# Design review: a nanobody against a Nevskia phage tail assembly protein

The surface covered by this nanobody was a loop and its neighboring helices on a phage tail assembly protein from Nevskia sp., possibly a single domain of the full protein. It offered exposed backbone, nonpolar patches and several charged side chains. All structures here were computed, and every effect on binding was inferred from a prediction model's assessment of the interface, not measured.

Target sequence: MKTITGTLRDGITISGKTHLEFELREPTTDDLFEAEDEAGTDTPLKFNGAVIARTLVRCGTFNGPFTFQMIRKLTRRDYVTLSNAMKEAEKLGEG

Starting nanobody: EVQLVESGGGLVQAGGSLRLSCVASGITISNHRLAWYRQPPGNERDWVATIDGESTYYADSVKGRFTVSRDNAKNTLYLQMNSLEPEDTATYYCWDSNKQIWGQGTLVTVSS

Predicted starting complex, target first:
């Protein structure tokens, strides 16, 4: 499975450790359906966040899983970084 | 209806052992990325252990003492907790990453 990697500015803190380097995979149709069930489609920020939570493979040494609450605690800049990476991952599946 | 139900919590003395169970209904968890989290009194939920396929991962504070496992035939996630310490006192929750759902939690109290 193809992935996109990148680095967060502020990071995700797990058990007191802050992780910056992420790996994100292409969403499957199931990821999109599950995110739609969770967040609906009328709230684009929440919908995209629900997809990100499912598609993050790892961050630093933390191998997941990621919760929506972890996504809610991201800085805006880091959220945008992840959202852009998710869009790049979708393009990898297109060839 | 999709549910995760934890059980097996209770009061145990330091040095003791408990085995937690998380039974899933309404979904099949065999290929899901699953985890245990715990919430100590007055604190946030904190990650404990992950099972993803055949891979397992543990928080540093529980490595060597806790073992996460899955029984696909019973659609159940387990957490074997050995050498328990008072700092392990918490409500333990199972988490299914694919569905992004929590169980109801089971309380573990470790007395000294």
């Amino acid at each position: 499975m193809k992935t996109i990697t990148g680095t967060l500015r502020d990071g995700i803190t797990i058990s007191g450790k802050t992780h910056l380097e992420f790996e994100l995979r292409e969403p499957t149709t199931d990821d999109l359906f599950e995110a739609e069930d969770e967040a609906g489609t009328d709230t684009p920020l929440k919908f995209n966040g629900a997809v990100i939570a499912r598609t993050l493979v790892r961050c630093g040494t933390f191998n997941g899983p990621f919760t929506f609450q972890m996504i809610r605690k991201l800085t805006r800049r880091d959220y945008v970084t992840l959202s852009n990476a998710m869009k790049e991952a979708e393009k990898l599946g297109e060839g | 209806e999709v549910q995760l139900v934890e059980s097996g919590g209770g009061l145990v003395q330091a040095g003791g052992s408990l085995r937690l169970s998380c039974v899933a209904s309404g979904i099949t968890i065999s290929n899901h990325r699953l985890a245990w989290y715990r919430q100590p009194p007055g604190n946030e939920r904190d990650w404990v252990a992950t099972i993803d396929g055949e891979s397992t991962y543990y928080a540093d504070s529980v490595k060597g003492r806790f073992t996460v496992s899955r029984d696909n035939a019973k659609n159940t996630l387990y957490l074997q907790m050995n050498s328990l310490e008072p700092e392990d006192t918490a409500t333990y929750y199972c988490w299914d990453s694919n569905k992004q759902i929590w169980g109801q939690g089971t309380l573990v109290t470790v007395s000294s």

Residues are numbered sequentially along each chain, not by an antibody scheme.

In the starting model, the binder's Ala35, Tyr37, Thr50 and Trp95 gathered around the target's loop at Pro65, while its CDR3 reached toward the helical residues Glu34 and Arg54. Each candidate was built on and compared with the baseline, meaning the best design up to that point.

## Candidate 1

Three mutations came together: arginine 33 to histidine and leucine 34 to valine in CDR1, and serine 97 to leucine in CDR3. Arg33 had hydrogen-bonded to the backbone of the target's Leu56 and Val57. Both it and Ser97 lay against target Pro65, while Leu34 made no consistent contact.

The calculation strongly disfavored the combination and could not place the binder reliably. Histidine's shorter reach or leucine's bulk beside Pro65 may have been responsible.

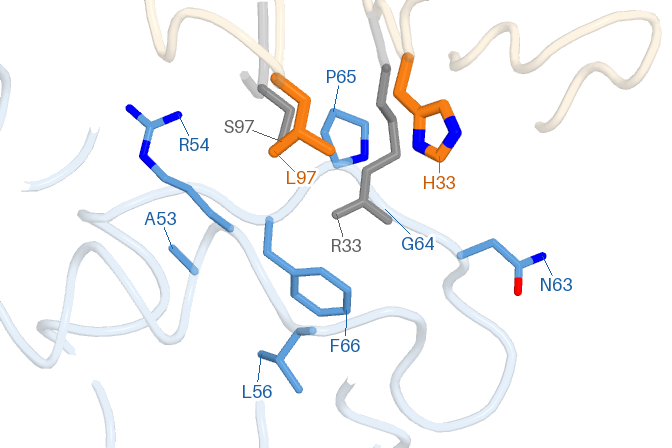
Arginine 33 to histidine and serine 97 to leucine near target Leu56 and Pro65, with old side chains gray, new ones orange and target residues blue. Dashes in these pictures mark polar contacts in a single prediction; a bond that most other predictions lack is treated as absent in the text.

## Candidate 2

This candidate changed tyrosine 57 to leucine in CDR2, along with serine 97 to methionine and asparagine 98 to aspartate in CDR3. Tyr57 had rested on the target's Asn63, Ser97 had touched its Pro65, and Asn98 had formed a backbone hydrogen bond with its Arg54.

Predicted binding was far weaker, and no dependable complex emerged. The effects of the lost ring, added bulk and new charge could not be separated.

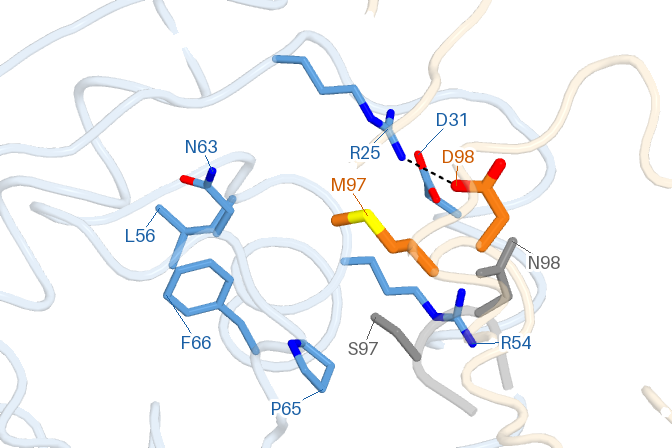
Serine 97 to methionine and asparagine 98 to aspartate, with target Arg54, Pro65 and Phe66.

## Candidate 3

The only mutation was threonine 50 to asparagine in CDR2. The threonine had hydrogen-bonded to the backbone of target Gly64 and fitted against Gly64 and Pro65.

This was computed to be highly unfavorable, leaving the binder's position uncertain. Threonine's compact pairing of a hydroxyl and a methyl probably suited the loop in a way that a longer amide could not.

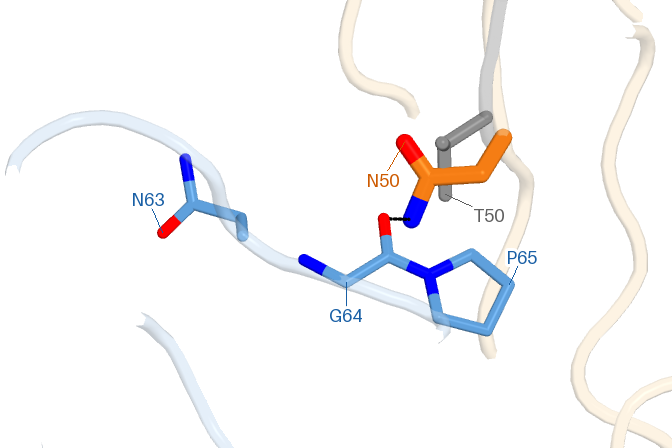
Threonine 50 to asparagine beside target Asn63, Gly64 and Pro65.

## Candidate 4

Here the mutations were tyrosine 57 to tryptophan, tryptophan 95 to tyrosine in CDR3, and serine 97 to alanine. The original residues had contacted the target at Asn63, at Pro65 and Thr67, and at Pro65, respectively.

Predicted binding was essentially unchanged, and the baseline was kept. Each replacement retained its predecessor's contacts, plausibly because aromatic residues stayed aromatic and the small one stayed small. Elsewhere, the binder's Arg33 traded its backbone partner Leu56 for Asn63, and its Gln100 lost hydrogen bonds to the backbone of target Phe66 and Phe68.

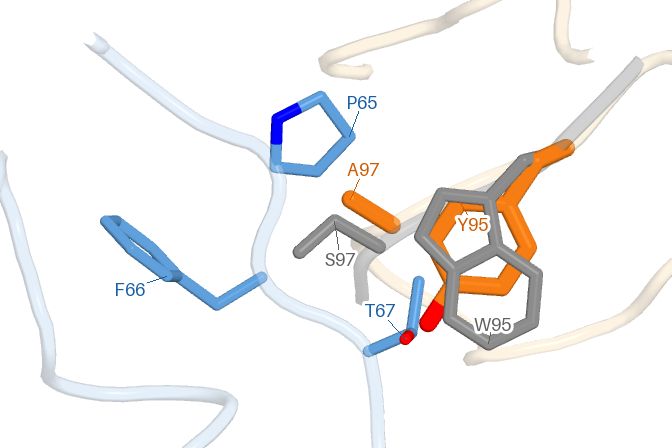
Tryptophan 95 to tyrosine and serine 97 to alanine, with target Pro65, Phe66 and Thr67.

## Candidate 5

A single mutation, serine 97 to lysine, lengthened a side chain that had sat against the target's Pro65.

The calculation came out heavily against it and gave no trustworthy binding mode. A long, charged residue probably lacked room there, and the target's nearby Arg54 may have repelled it.

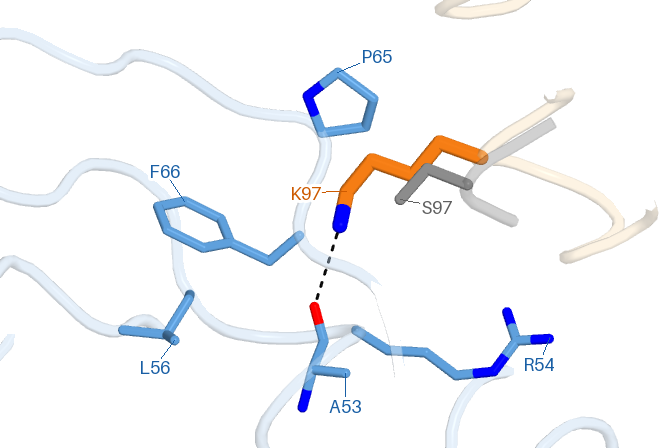
Serine 97 to lysine among target Arg54, Pro65 and Phe66.

## Candidate 6

Asparagine 98 to aspartate was now tested alone. The asparagine's link to target Arg54 had been a backbone hydrogen bond.

Predicted binding fell sharply, with no well-defined complex. The backbone contact did not explain this, since aspartate could in principle have kept it. One possibility was repulsion from the target's acidic Asp30 and Glu34.

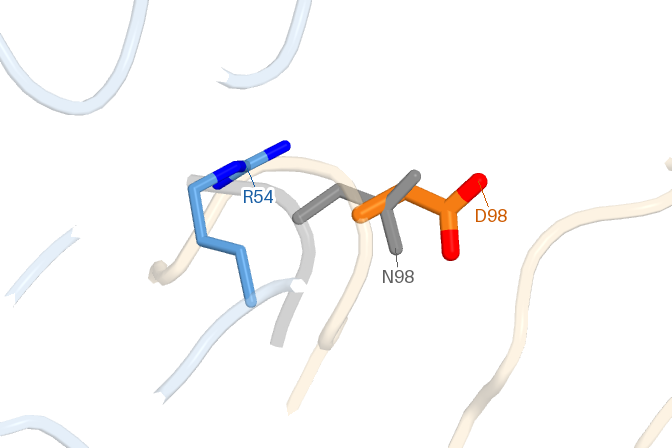
Asparagine 98 to aspartate next to target Arg54.

## Candidate 7

This set combined leucine 34 to isoleucine, asparagine 98 to aspartate and, also in CDR3, glutamine 100 to isoleucine. Leu34 had no stable target partner, and Asn98 had bonded to target Arg54. Gln100 had leaned on Arg54 and hydrogen-bonded to the backbone of target Phe66 and Phe68.

The set was computed to be very unfavorable, and its docking was unreliable. Asp98 had done as much alone, so little could be learned about either isoleucine.

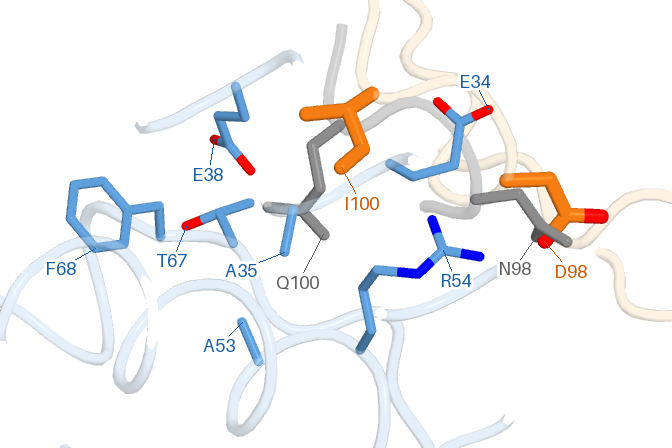
Glutamine 100 to isoleucine and asparagine 98 to aspartate, with target Glu38, Arg54 and Phe68.

## Candidate 8

The mutations were tyrosine 57 to threonine, serine 97 to glycine and lysine 99 to histidine. Tyr57 and Ser97 had touched the target's Asn63 and Pro65, respectively, while Lys99 in CDR3 had formed a salt bridge with its Glu34.

Binding was predicted to be much weaker, and the model found no convincing arrangement. Histidine, shorter and mostly uncharged, would be a poor salt-bridge partner, but no single mutation could be blamed.

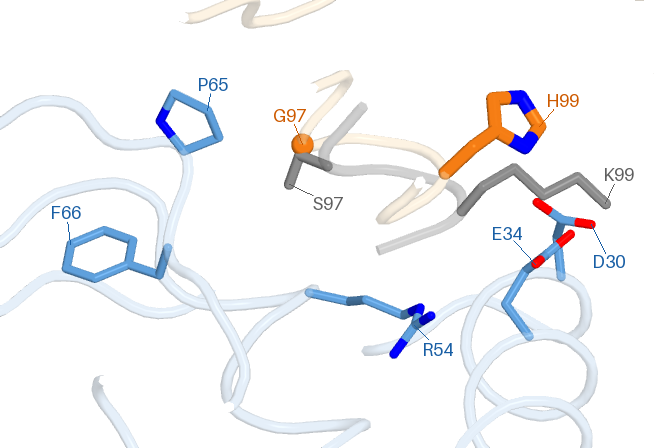
Lysine 99 to histidine and serine 97 to glycine, with target Glu34, Arg54 and Pro65.

## Candidate 9

Tyrosine 57 to asparagine replaced the ring that had lain against target Asn63.

The calculation strongly disfavored it, leaving the complex unresolved. Given that tryptophan had been tolerated in candidate 4, a broad aromatic face seemed to matter at this position.

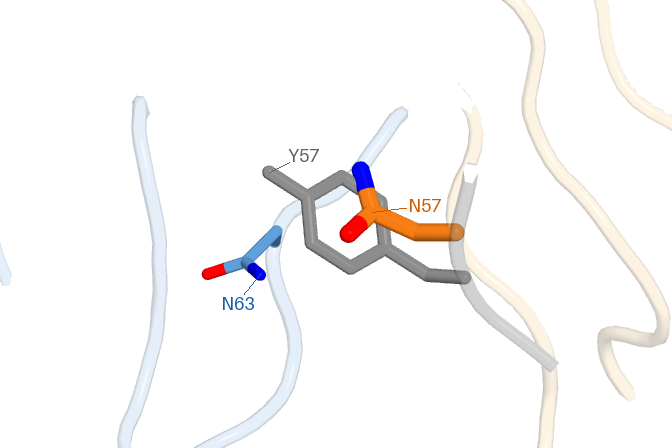
Tyrosine 57 to asparagine beside target Asn63.

## Candidate 10

Serine 97 to glycine, by itself, removed the side chain that had contacted target Pro65.

Predicted binding was stronger, and this candidate became the baseline. Gly97 only grazed the target's Arg54 and Pro65, so its own contacts did not account for the gain. Glycine may have relieved crowding or let CDR3 settle into a better shape. The result also pointed to the other mutations as the trouble in candidate 8.

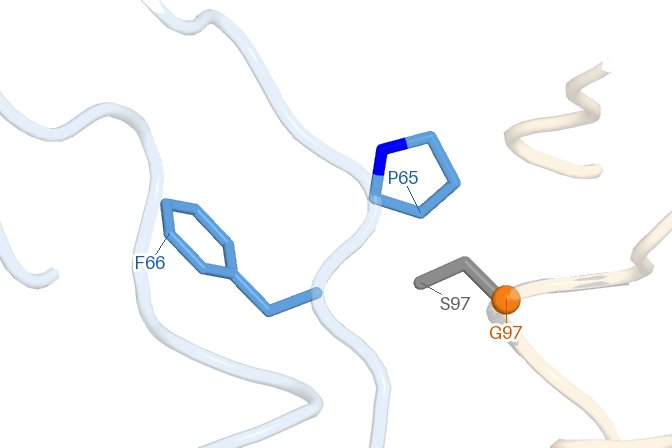
Serine 97 to glycine near target Pro65 and Phe66.

## Candidate 11

On the Gly97 baseline, the mutation was lysine 99 to arginine. The lysine had both lain along target Glu34 and formed a salt bridge with it.

The calculation disfavored the swap. Arg99 kept the salt bridge but lost the close packing, although the binder's Arg33 gained a hydrogen bond to the backbone of target Arg54. Charge alone was apparently insufficient, and lysine's slimmer shape may have fitted better.

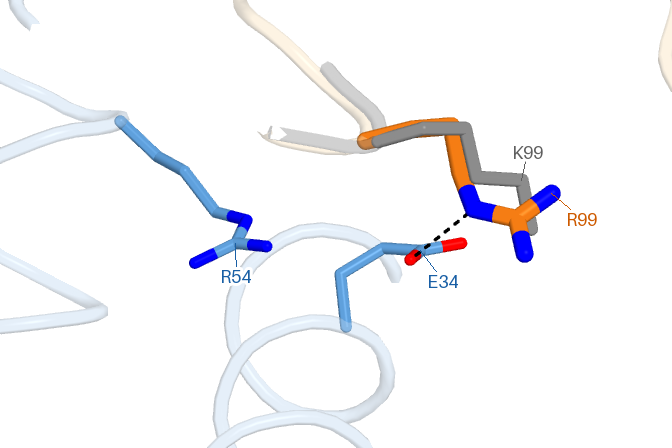
Lysine 99 to arginine, with target Glu34 and Arg54.

## Candidate 12

This candidate carried arginine 33 to glutamine. In the baseline, Arg33 had touched target Pro65 and hydrogen-bonded to the backbone of Leu56, Val57 and Asn63.

Predicted binding weakened greatly. Gln33 kept the bond to Asn63 and lay against Gly64 and Pro65, but no longer reached the target's Leu56 or Val57. Either those lost bonds or the lost positive charge could have been the cause.

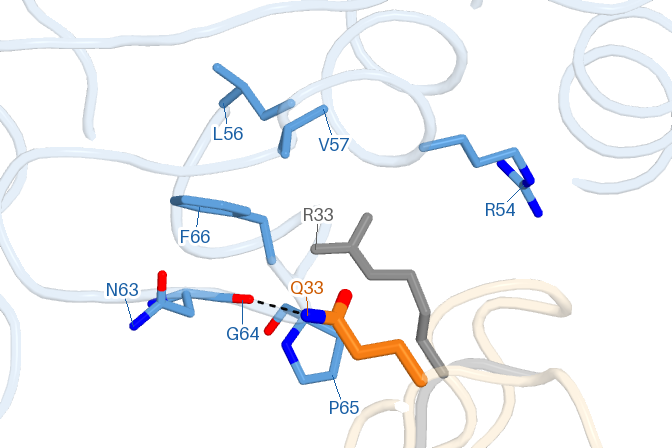
Arginine 33 to glutamine, with target Leu56, Val57, Asn63 and Pro65.

## Candidate 13

The three mutations were arginine 33 to lysine, asparagine 98 to tyrosine and glutamine 100 to leucine. Arg33 had bonded to the target backbone at Leu56, Val57 and Asn63, and Asn98 had bonded to Arg54. Gln100 had touched Arg54 and bonded to the backbone of Phe66 and Phe68.

The combination was computed to be favorable and became the baseline, with Gly97 retained. Tyr98 kept the backbone bond to target Arg54, added a hydrogen bond to Asp30, and spread across Asp30, Glu34 and Arg54. Leu100 gave up glutamine's hydrogen bonds and nestled among target Glu38, Ala50, Arg54 and Phe68. The binder's Trp95 now contacted Phe66 and bonded to its backbone.

Broader coverage of the helices was a plausible reason, though no mutation was isolated. Lys33 made the same contacts as Gln33 had, suggesting that positive charge mattered more there than reaching Leu56 and Val57.

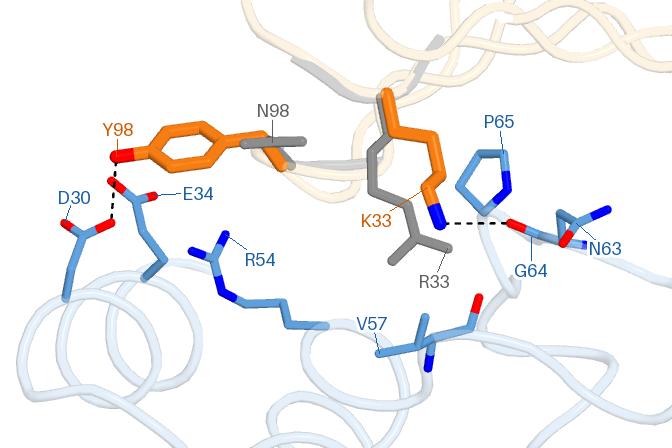
Arginine 33 to lysine and asparagine 98 to tyrosine, with target Asp30, Glu34, Arg54 and Asn63.

## Candidate 14

This candidate combined threonine 50 to aspartate, glycine 97 to phenylalanine and, in CDR3, isoleucine 101 to threonine. Thr50 had bonded to target Gly64 and touched Pro65. Gly97 had only brushed the target's Arg54 and Pro65, and Ile101 its Glu38.

Predicted binding was far weaker, without a credible docked structure. Replacing Thr50 and enlarging position 97 both echoed earlier losses, while the effect of Thr101 remained unknown.

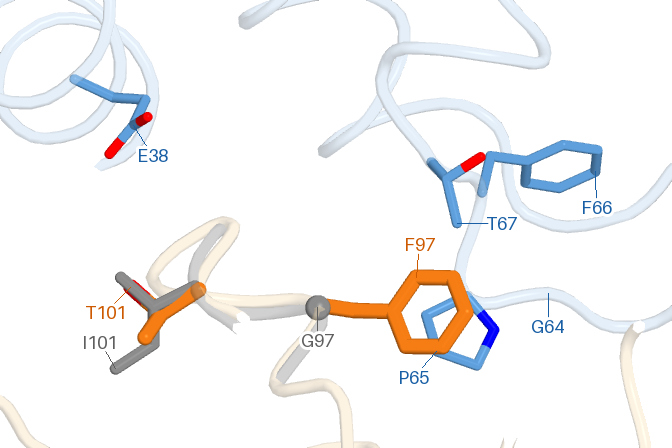
Glycine 97 to phenylalanine and isoleucine 101 to threonine, overlaid on the baseline's pose near target Glu38, Pro65 and Phe66.

## Candidate 15

Lysine 99 to tyrosine put an aromatic ring in place of the side chain paired with target Glu34.

The mutation was strongly disfavored by the calculation. Tyr99 still lay against Glu34, but the salt bridge was gone. Together with the arginine result, this suggested that the site needed both charge and close fit.

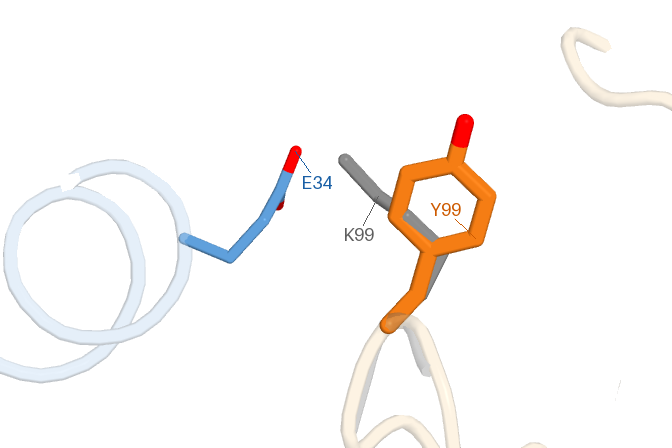
Lysine 99 to tyrosine beside target Glu34.

## Candidate 16

The mutations were tyrosine 57 to phenylalanine, tyrosine 98 to glutamate and lysine 99 to glutamate. Tyr57 had contacted target Asn63, Tyr98 had covered Asp30, Glu34 and Arg54, and Lys99 had paired with Glu34.

The result was computed to be much less favorable. The binder adopted a different pose, in which Glu98 touched target Thr67 and neither Phe57 nor Glu99 held a lasting contact. Repulsion between the glutamates and the target's acidic helix was a likely cause, so phenylalanine could not be judged separately.

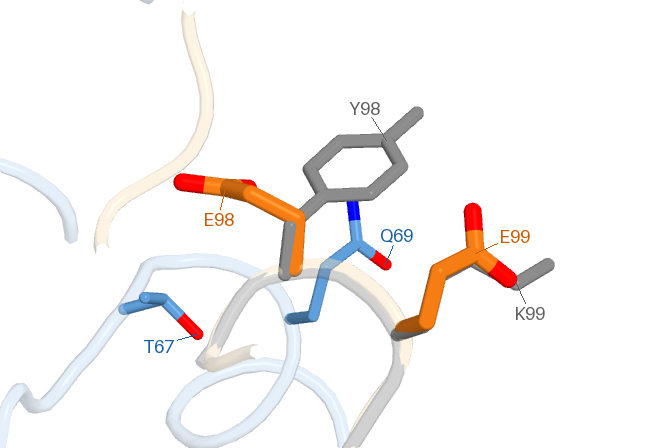
Tyrosine 98 to glutamate and lysine 99 to glutamate near target Thr67 and Gln69, with the baseline overlaid on the candidate's pose.

## The final design and what the target wants

Candidate 13 was the best overall, carrying Lys33, Gly97, Tyr98 and Leu100. Its interface was modelled with confidence, and its predicted binding was far stronger than that of the starting nanobody.

Final sequence: EVQLVESGGGLVQAGGSLRLSCVASGITISNHKLAWYRQPPGNERDWVATIDGESTYYADSVKGRFTVSRDNAKNTLYLQMNSLEPEDTATYYCWDGYKLIWGQGTLVTVSS

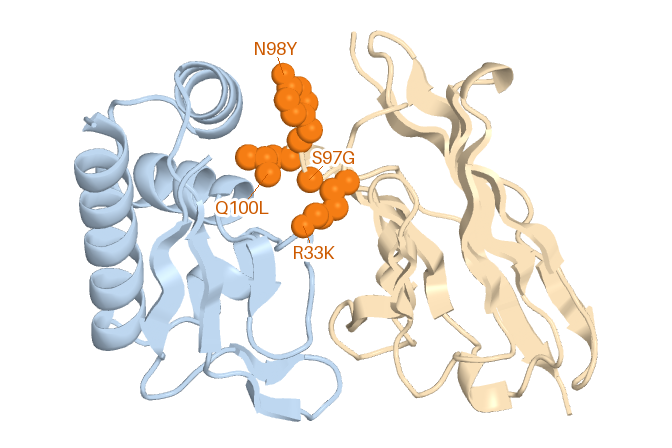
The whole final complex, with the target pale blue, the binder pale orange and side chains that differ from the start as orange spheres.

Around the target's loop from Asn63 to Thr67, the predictions favored a binder with a positive residue at 33, threonine at 50, an aromatic ring at 57 and glycine at 97. The binder's Ala35, Tyr37, Trp95 and Trp102 completed that surface. Framework contacts also contributed to the modelled interface but were never varied: Glu44 with target Lys73, Asp46 with Ser15, and Trp47 with Ile14 and Phe62.

Against the helices, the predictions favored lysine at 99 for target Glu34. They also favored tyrosine at 98 across Asp30 and Arg54 and leucine at 100 near Ala50 and Phe68, although these were supported only as a set with Lys33.

The calculations argued for avoiding large side chains at 97, acidic residues at 98 or 99, loss of positive charge at 33 or 99, and small polar replacements for Thr50 or Tyr57.